A serine near the end of a helix lay at the heart of this site, touched by both CDR1 and CDR3 of a nanobody and hydrogen-bonded through its backbone to CDR2. It belonged to the target, an OmpA-like peptidoglycan-associated protein from Streptomyces. All complexes described here were predicted, and every effect on binding was computed rather than measured.

Target sequence: MTHELQAEVLFSRDSARLGGSARSRIASIAREIEQRAATRVRVAGFTDDLGSSTHGDVLSKQRADAVRDVLASELRPTAITVESRGFGERHPVASNATEAGRMKNRRVEISFT

Starting nanobody: EVQLVESGGGLVQPGGSLRLSCAASGFDFDFFAMSWVRQAPGKGLEWIGRIKIEGGTDYNPSLKSLVTISRDNSKNTLYLQMNSLRAEDTATYYCAKPGFGDKLGGIELDALDYWGQGTTVTVSS

This is the structural model for those sequences.
Amino acid sequence: MTHELQAEVLFSRDSARLGGSARSRIASIAREIEQRAATRVRVAGFTDDLGSSTHGDVLSKQRADAVRDVLASELRPTAITVESRGFGERHPVASNATEAGRMKNRRVEISFT
Amino acid sequence: EVQLVESGGGLVQPGGSLRLSCAASGFDFDFFAMSWVRQAPGKGLEWIGRIKIEGGTDYNPSLKSLVTISRDNSKNTLYLQMNSLRAEDTATYYCAKPGFGDKLGGIELDALDYWGQGTTVTVSS
Repeated sequence: MTHELQAEVLFSRDSARLGGSARSRIASIAREIEQRAATRVRVAGFTDDLGSSTHGDVLSKQRADAVRDVLASELRPTAITVESRGFGERHPVASNATEAGRMKNRRVEISFT
Repeated sequence: EVQLVESGGGLVQPGGSLRLSCAASGFDFDFFAMSWVRQAPGKGLEWIGRIKIEGGTDYNPSLKSLVTISRDNSKNTLYLQMNSLRAEDTATYYCAKPGFGDKLGGIELDALDYWGQGTTVTVSS
């Protein structure tokens, strides 16, 4: 199961600080993870291709970590692993040539099995 | 820096009630589940319960009828309401926060990395 969350919904601009609407979205996903009895959770951060690759790598990891931390605090202690990675601008899901495509690329993906 | 400061402890008679508070700072309080833990004199740590970011609670089954955990996110404050207190409820009470990273938090004491200094409750005639 994979959820894609747009960075503009989750974070302040150019930041890993979570915004007010992120809380309910992340809490809902945590409930689903428990309902499905998932044992592995992965949080992946991604950017668009603007700015340096180094900045994107750092920001995407920080964003993934922020979401991972909230998920981990919400999950019951069980045999669940929760991991996070930043991928920077790698693996775009839309064209970086338009702002609309860049917006889709600026995201956090939460997958669980 | 994460800081947790408990208050509201004191002497209470058997059968009485008490509400403890925990003032939190140094992190985005409303994005983390929070826990209460206690330690009776000469005993080990006993997890009381936790409250999740949207208000759902999990309690130690042996304490479930005695305690209620609540939070006020606008004040960054966690609460523990205790009723029908007995001498065996004499303890130091701590609020605690899960760590950052991949530790799973909430119920197991090993997942709680940040603790207050505690507030002491004495139940005695």

Numbering ran sequentially along each chain, without an antibody scheme, making that serine S73. Every replacement was made in the binder, and each mutant was built on and compared with the current lead, initially the starting nanobody.

G101D+L104F+G106D altered CDR3, where the G101 backbone bonded to target D69, L104 rested against A72, L75, P77 and I80, and G106 grazed P77. The modelled interaction became much weaker. No reliable pose emerged, so crowding by the larger side chains was only a possible cause.

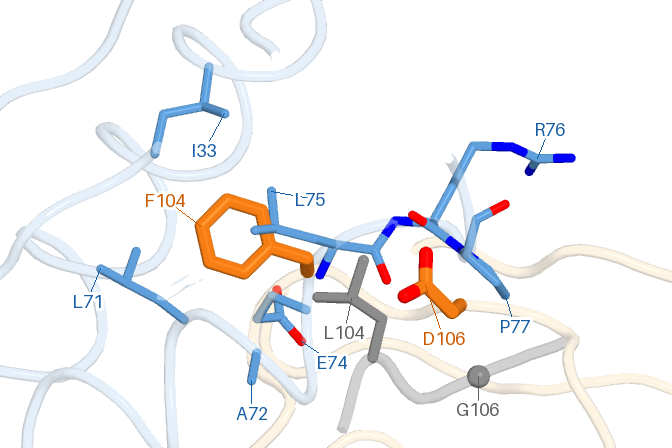
L104F and G106D near target A72, L75 and P77, with old side chains in gray, new ones in orange and target residues in blue. Dashes in these pictures mark polar contacts in a single prediction; the description keeps to bonds found in a majority of the models.

E54Y replaced a CDR2 glutamate that lay against target S24 and A27 and formed a salt bridge with R31. The predicted loss was large. The complex could not be modelled with confidence, plausibly because a bulky, neutral ring could not reproduce the charge pair.

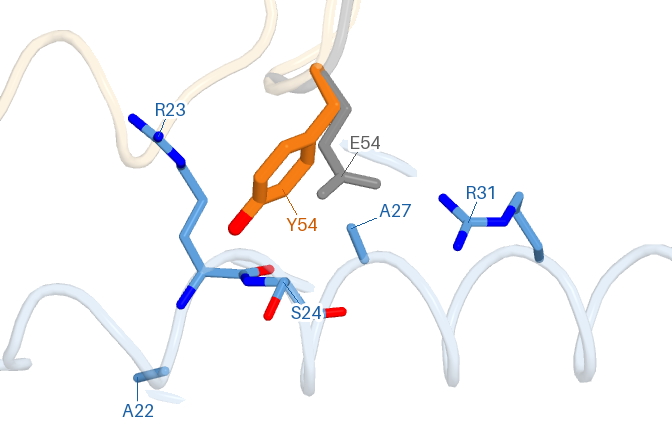
E54Y beside target S24, A27 and R31.

I53M+I107G changed two isoleucines. I53 in CDR2 contacted target R23, A27 and E74, bonding to E74 through its backbone, while I107 in CDR3 leaned on R76 and P77. The pair was predicted to be strongly deleterious. The pose was uncertain, and either a poorly fitting methionine or a looser CDR3 could have been responsible.

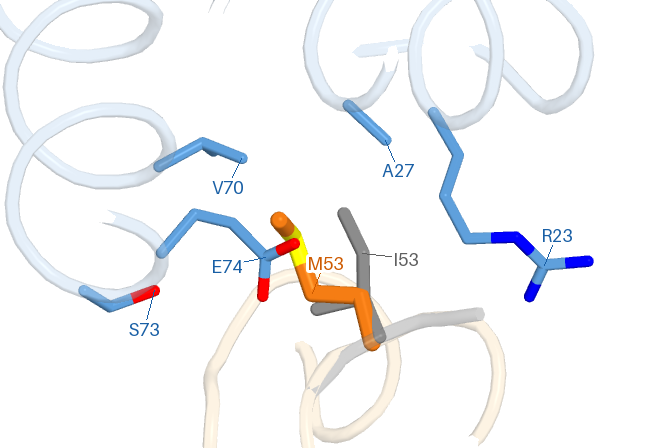
I53M among target R23, A27 and E74.

In F31D+K52Y+E54L, the original CDR1 phenylalanine nestled among target L18, A22, R23 and V70, K52 touched E74, and E54 paired with R31. A large predicted loss followed, with no dependable pose. Putting a charge into a mostly nonpolar patch and removing a salt bridge were both likely costs.

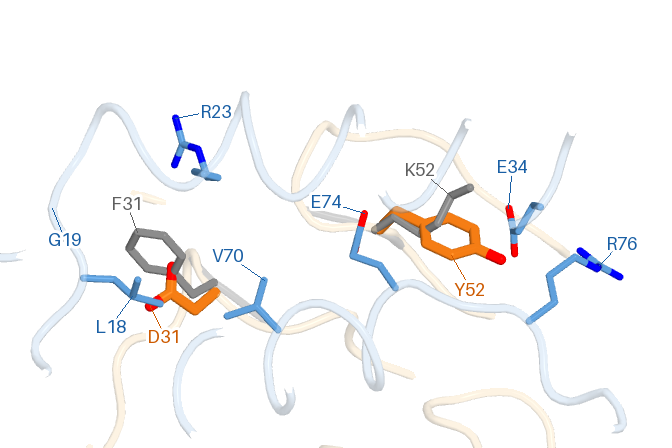
F31D and K52Y with target L18, R23, V70 and E74.

D58Q+D102W+I107Y involved the salt bridge from D58 in CDR2 to target R76, the faint contact of D102 in CDR3 with V82, and the packing of I107 against R76 and P77. It was predicted to be neutral. W102 settled against target R68 and V82, but Q58 and Y107 made only glancing contacts, and binder G105 lost its backbone bond to target A72. Gains and losses may have cancelled.

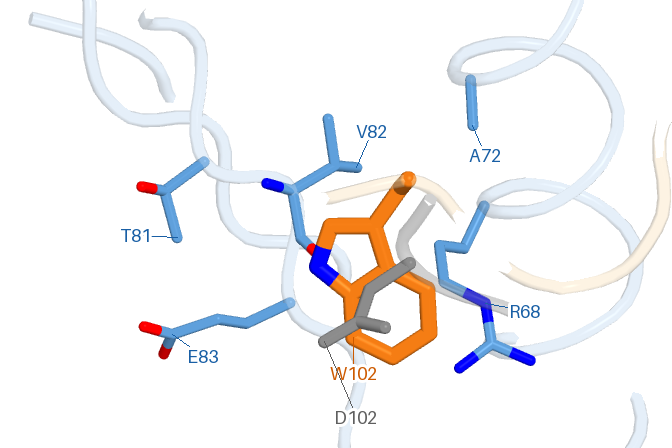
D102W near target R68 and V82.

E54W+L104Q+G106F replaced the partner of target R31, the leucine beside target L75 and I80, and the glycine skimming target P77. The modelled interaction got weaker and yielded no trustworthy pose. Losing the charge pair or the leucine's nonpolar surface could have explained this, though the replacements were not separated.

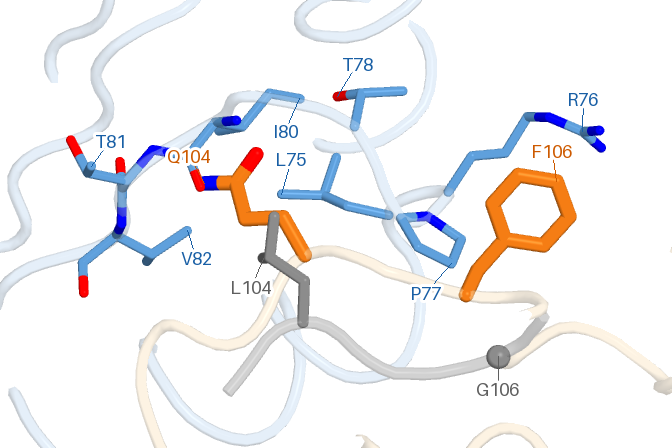
L104Q and G106F alongside target L75, P77 and I80.

D102L changed only the aspartate that brushed target V82. The predicted interaction stayed about the same. L102 scarcely reached target T81, while binder L104 lost contact with target I80 and binder G105 lost its bond to target A72. Extra hydrophobicity here apparently offered little.

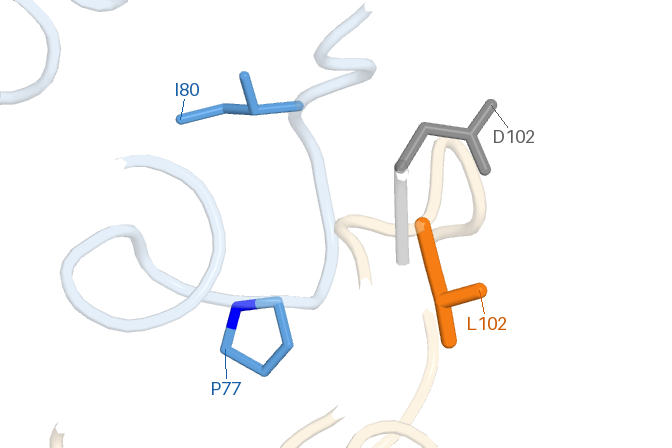
D102L with target P77 and I80.

R50Q+D58Q+L104Y replaced a CDR2 arginine that bonded to the backbone of target S73 and E74, along with the aspartate paired with target R76 and the CDR3 leucine against A72 and L75. The result was a large predicted loss, without a credible pose. Any relief of repulsion between binder R50 and target R76 was presumably outweighed by lost polar bonds or the tyrosine's bulk.

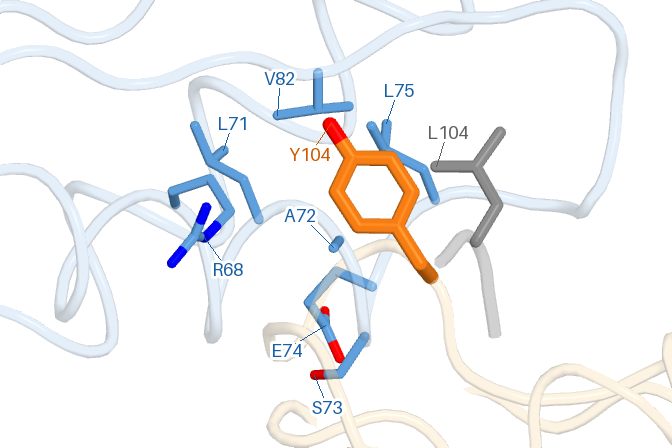
L104Y near target A72, L75 and V82.

F31W+F32G+F100K changed three aromatic residues: F31 in the patch around target V70, F32 against D69 and S73, and F100 of CDR3 against D69. This mutant was predicted to be highly deleterious. Its placement was unresolved, but removing two rings and enlarging another probably spoiled the fit along the helix.

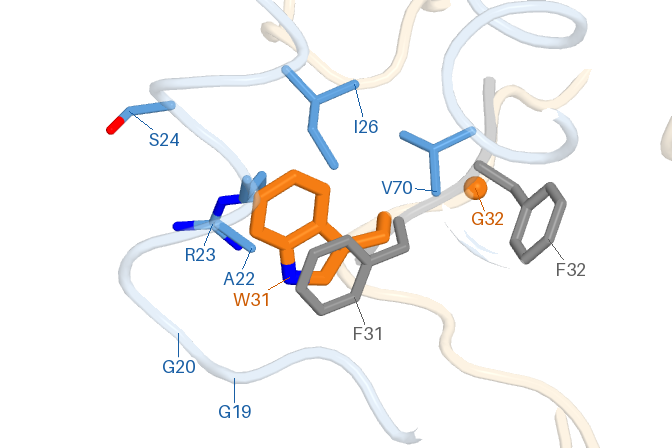
F31W and F32G with target A22, R23 and V70.

F31E+I107L exchanged the ring beside target L18 and V70 and the isoleucine on target R76 and P77. The modelled interaction weakened, leaving no firm pose. A carboxylate in the nonpolar patch seemed a likelier cause than the conservative leucine, although neither was tested alone.

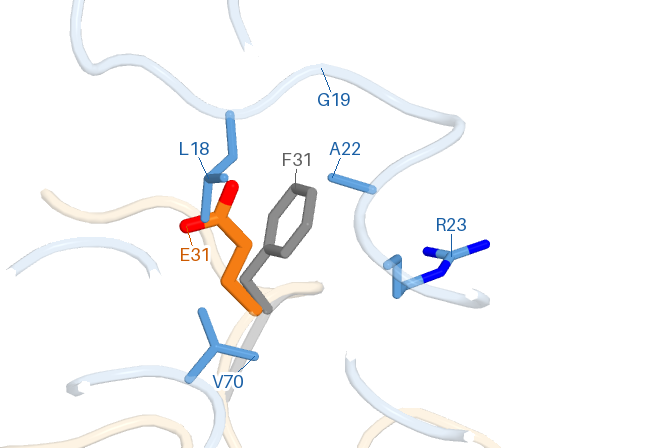
F31E among target L18, A22, R23 and V70.

I107N put a small amide in place of the isoleucine resting on target R76 and P77. It was predicted to be beneficial and became the current lead. N107 only grazed target P77, and the backbone bond between binder G105 and target A72 disappeared, so the contacts did not explain the gain.

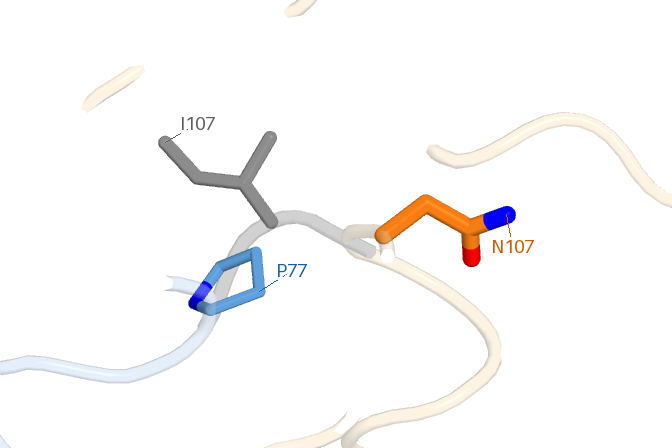
I107N beside target P77.

P98N replaced the proline near the base of CDR3 that touched target S73. The modelled interaction became far weaker, and no reliable pose was found. Asparagine may have given up the proline's packing and rigidity without supplying a useful contact in return.

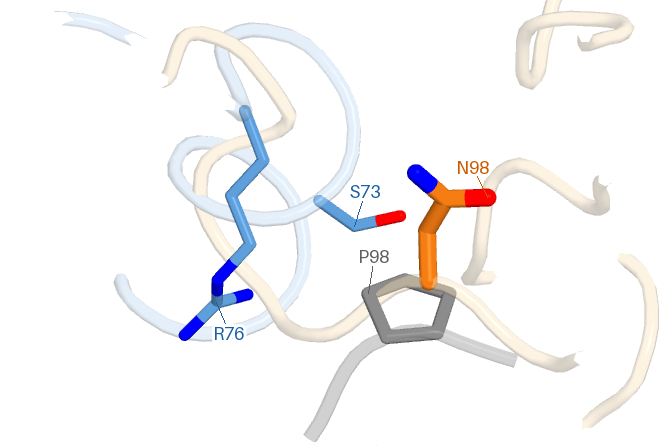
P98N near target S73 and R76.

F31I+F32Y+I53V reshaped the side chains lying against the target helices, with F31 at A22 and V70, F32 at D69 and S73, and I53 at A27 and E74. The predicted loss was large. Although no convincing pose was available, the result suggested that this surface needed particular shapes as well as hydrophobicity.

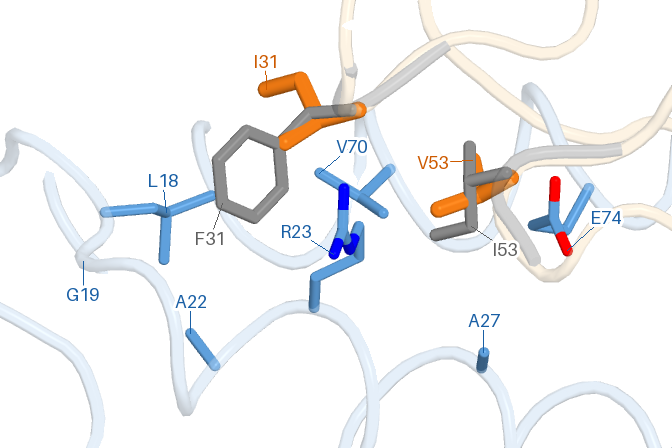
F31I and I53V facing target R23, A27, V70 and E74.

D30S+P98K+A111G replaced a CDR1 aspartate salt-bridged to target R23, the proline on S73 and a CDR3 alanine against R76. It brought a predicted gain and was carried forward as the current lead. S30 hydrogen-bonded to target R23, K98 to the backbone of A72, and binder R50 to the backbone of L75. G111 had no steady contact, and binder K52 lost a salt bridge to target E34. Lysine, longer than asparagine, may have reached carbonyls exposed at the helix end, but the credit belonged to the set.

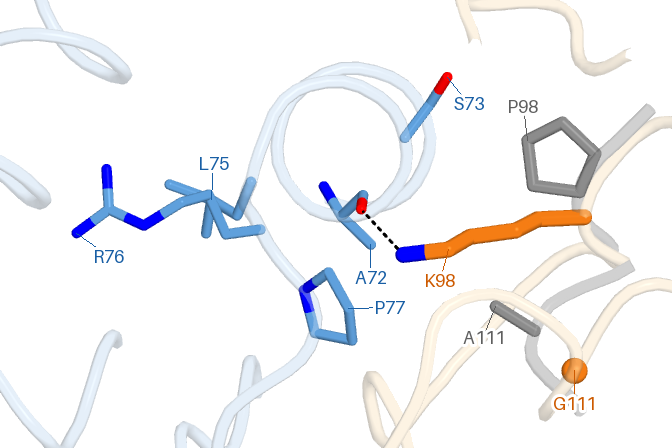
P98K and A111G around target A72, S73, L75 and R76.

S30I+I53Y+G101E enlarged the serine bonded to target R23, the isoleucine between R23, A27 and E74, and the glycine bonded to D69. The combination was predicted to be strongly deleterious. With the pose in doubt, crowding at binder position 53 or repulsion between E101 and target D69 remained conjectures.

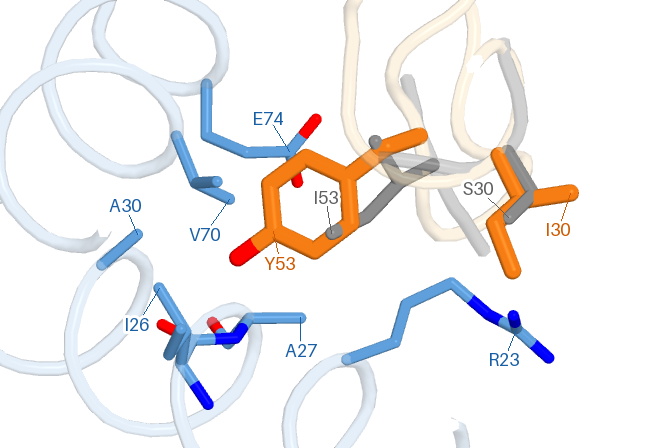
I53Y and S30I near target R23, A27 and E74.

In D28E+K52R+G105Q, D28 of CDR1 had lightly touched target L18, K52 had rested on E74, and G105 had skimmed P77 and T78. The modelled interaction was essentially unchanged, and the current lead stayed. E28 formed a salt bridge with target R17, while R52 paired with E34 and bonded to the E74 backbone. Solvent exposure, or the closeness of R52 to the like charge of target R76, may have offset these additions.

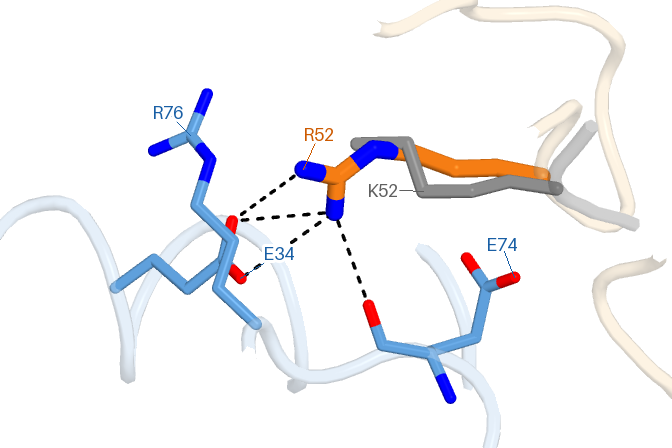
K52R with target E34, E74 and R76.

F100Y+G106F added a hydroxyl to the ring on target D69 and a ring to the glycine grazing P77. The modelled interaction got stronger, and this mutant became the current lead. Y100 stayed against target D69, and F106 met A79. Binder G101 gained a backbone bond to target R68, while binder D102 touched target T81 and paired backbone to backbone with V82. Together, the replacements seemed to seat CDR3 more closely against the target strand.

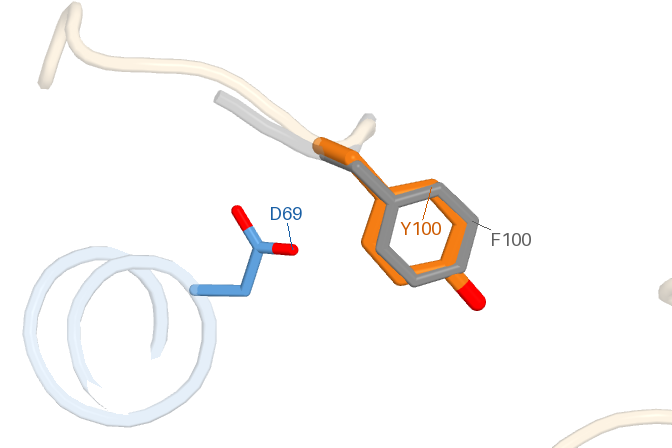
F100Y against target D69.

The best design overall thus carried D30S+P98K+F100Y+G106F+I107N+A111G, with a large predicted gain over the start and a confidently modelled interface.

Final nanobody: EVQLVESGGGLVQPGGSLRLSCAASGFDFSFFAMSWVRQAPGKGLEWIGRIKIEGGTDYNPSLKSLVTISRDNSKNTLYLQMNSLRAEDTATYYCAKKGYGDKLGFNELDGLDYWGQGTTVTVSS

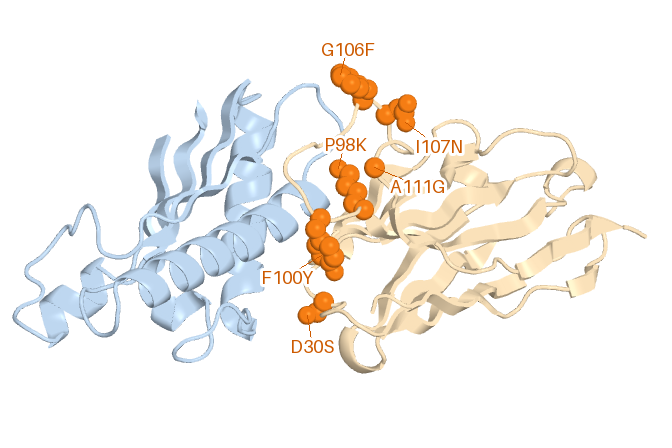
The whole final complex, with the target in pale blue, the binder in pale orange and side chains differing from the start as orange spheres.

Against the target's helices, the predictions favored keeping the binder's aromatic F31 and F32, its branched I53, and its acidic E54 opposite target R31. Near the helix end around target S73, they favored long basic side chains, R50 and K98, able to donate hydrogen bonds to the backbone. Along the following loop and strand, the preferred CDR3 combined a leucine at 104, aromatic rings at 100 and 106, a small polar residue at 107, and backbone bonds from G101, D102 and G105.

The clearest replacements to avoid were E54Y and P98N, each predicted to be strongly deleterious alone. Every mutant that altered binder F31, I53, G101 or L104 also brought a predicted loss, though always alongside other replacements. Added salt bridges at the rim and hydrophobic residues at 102 came with no net predicted benefit. Overall, the models favored preserving the close-fitting core while extending CDR3's contacts with the target backbone.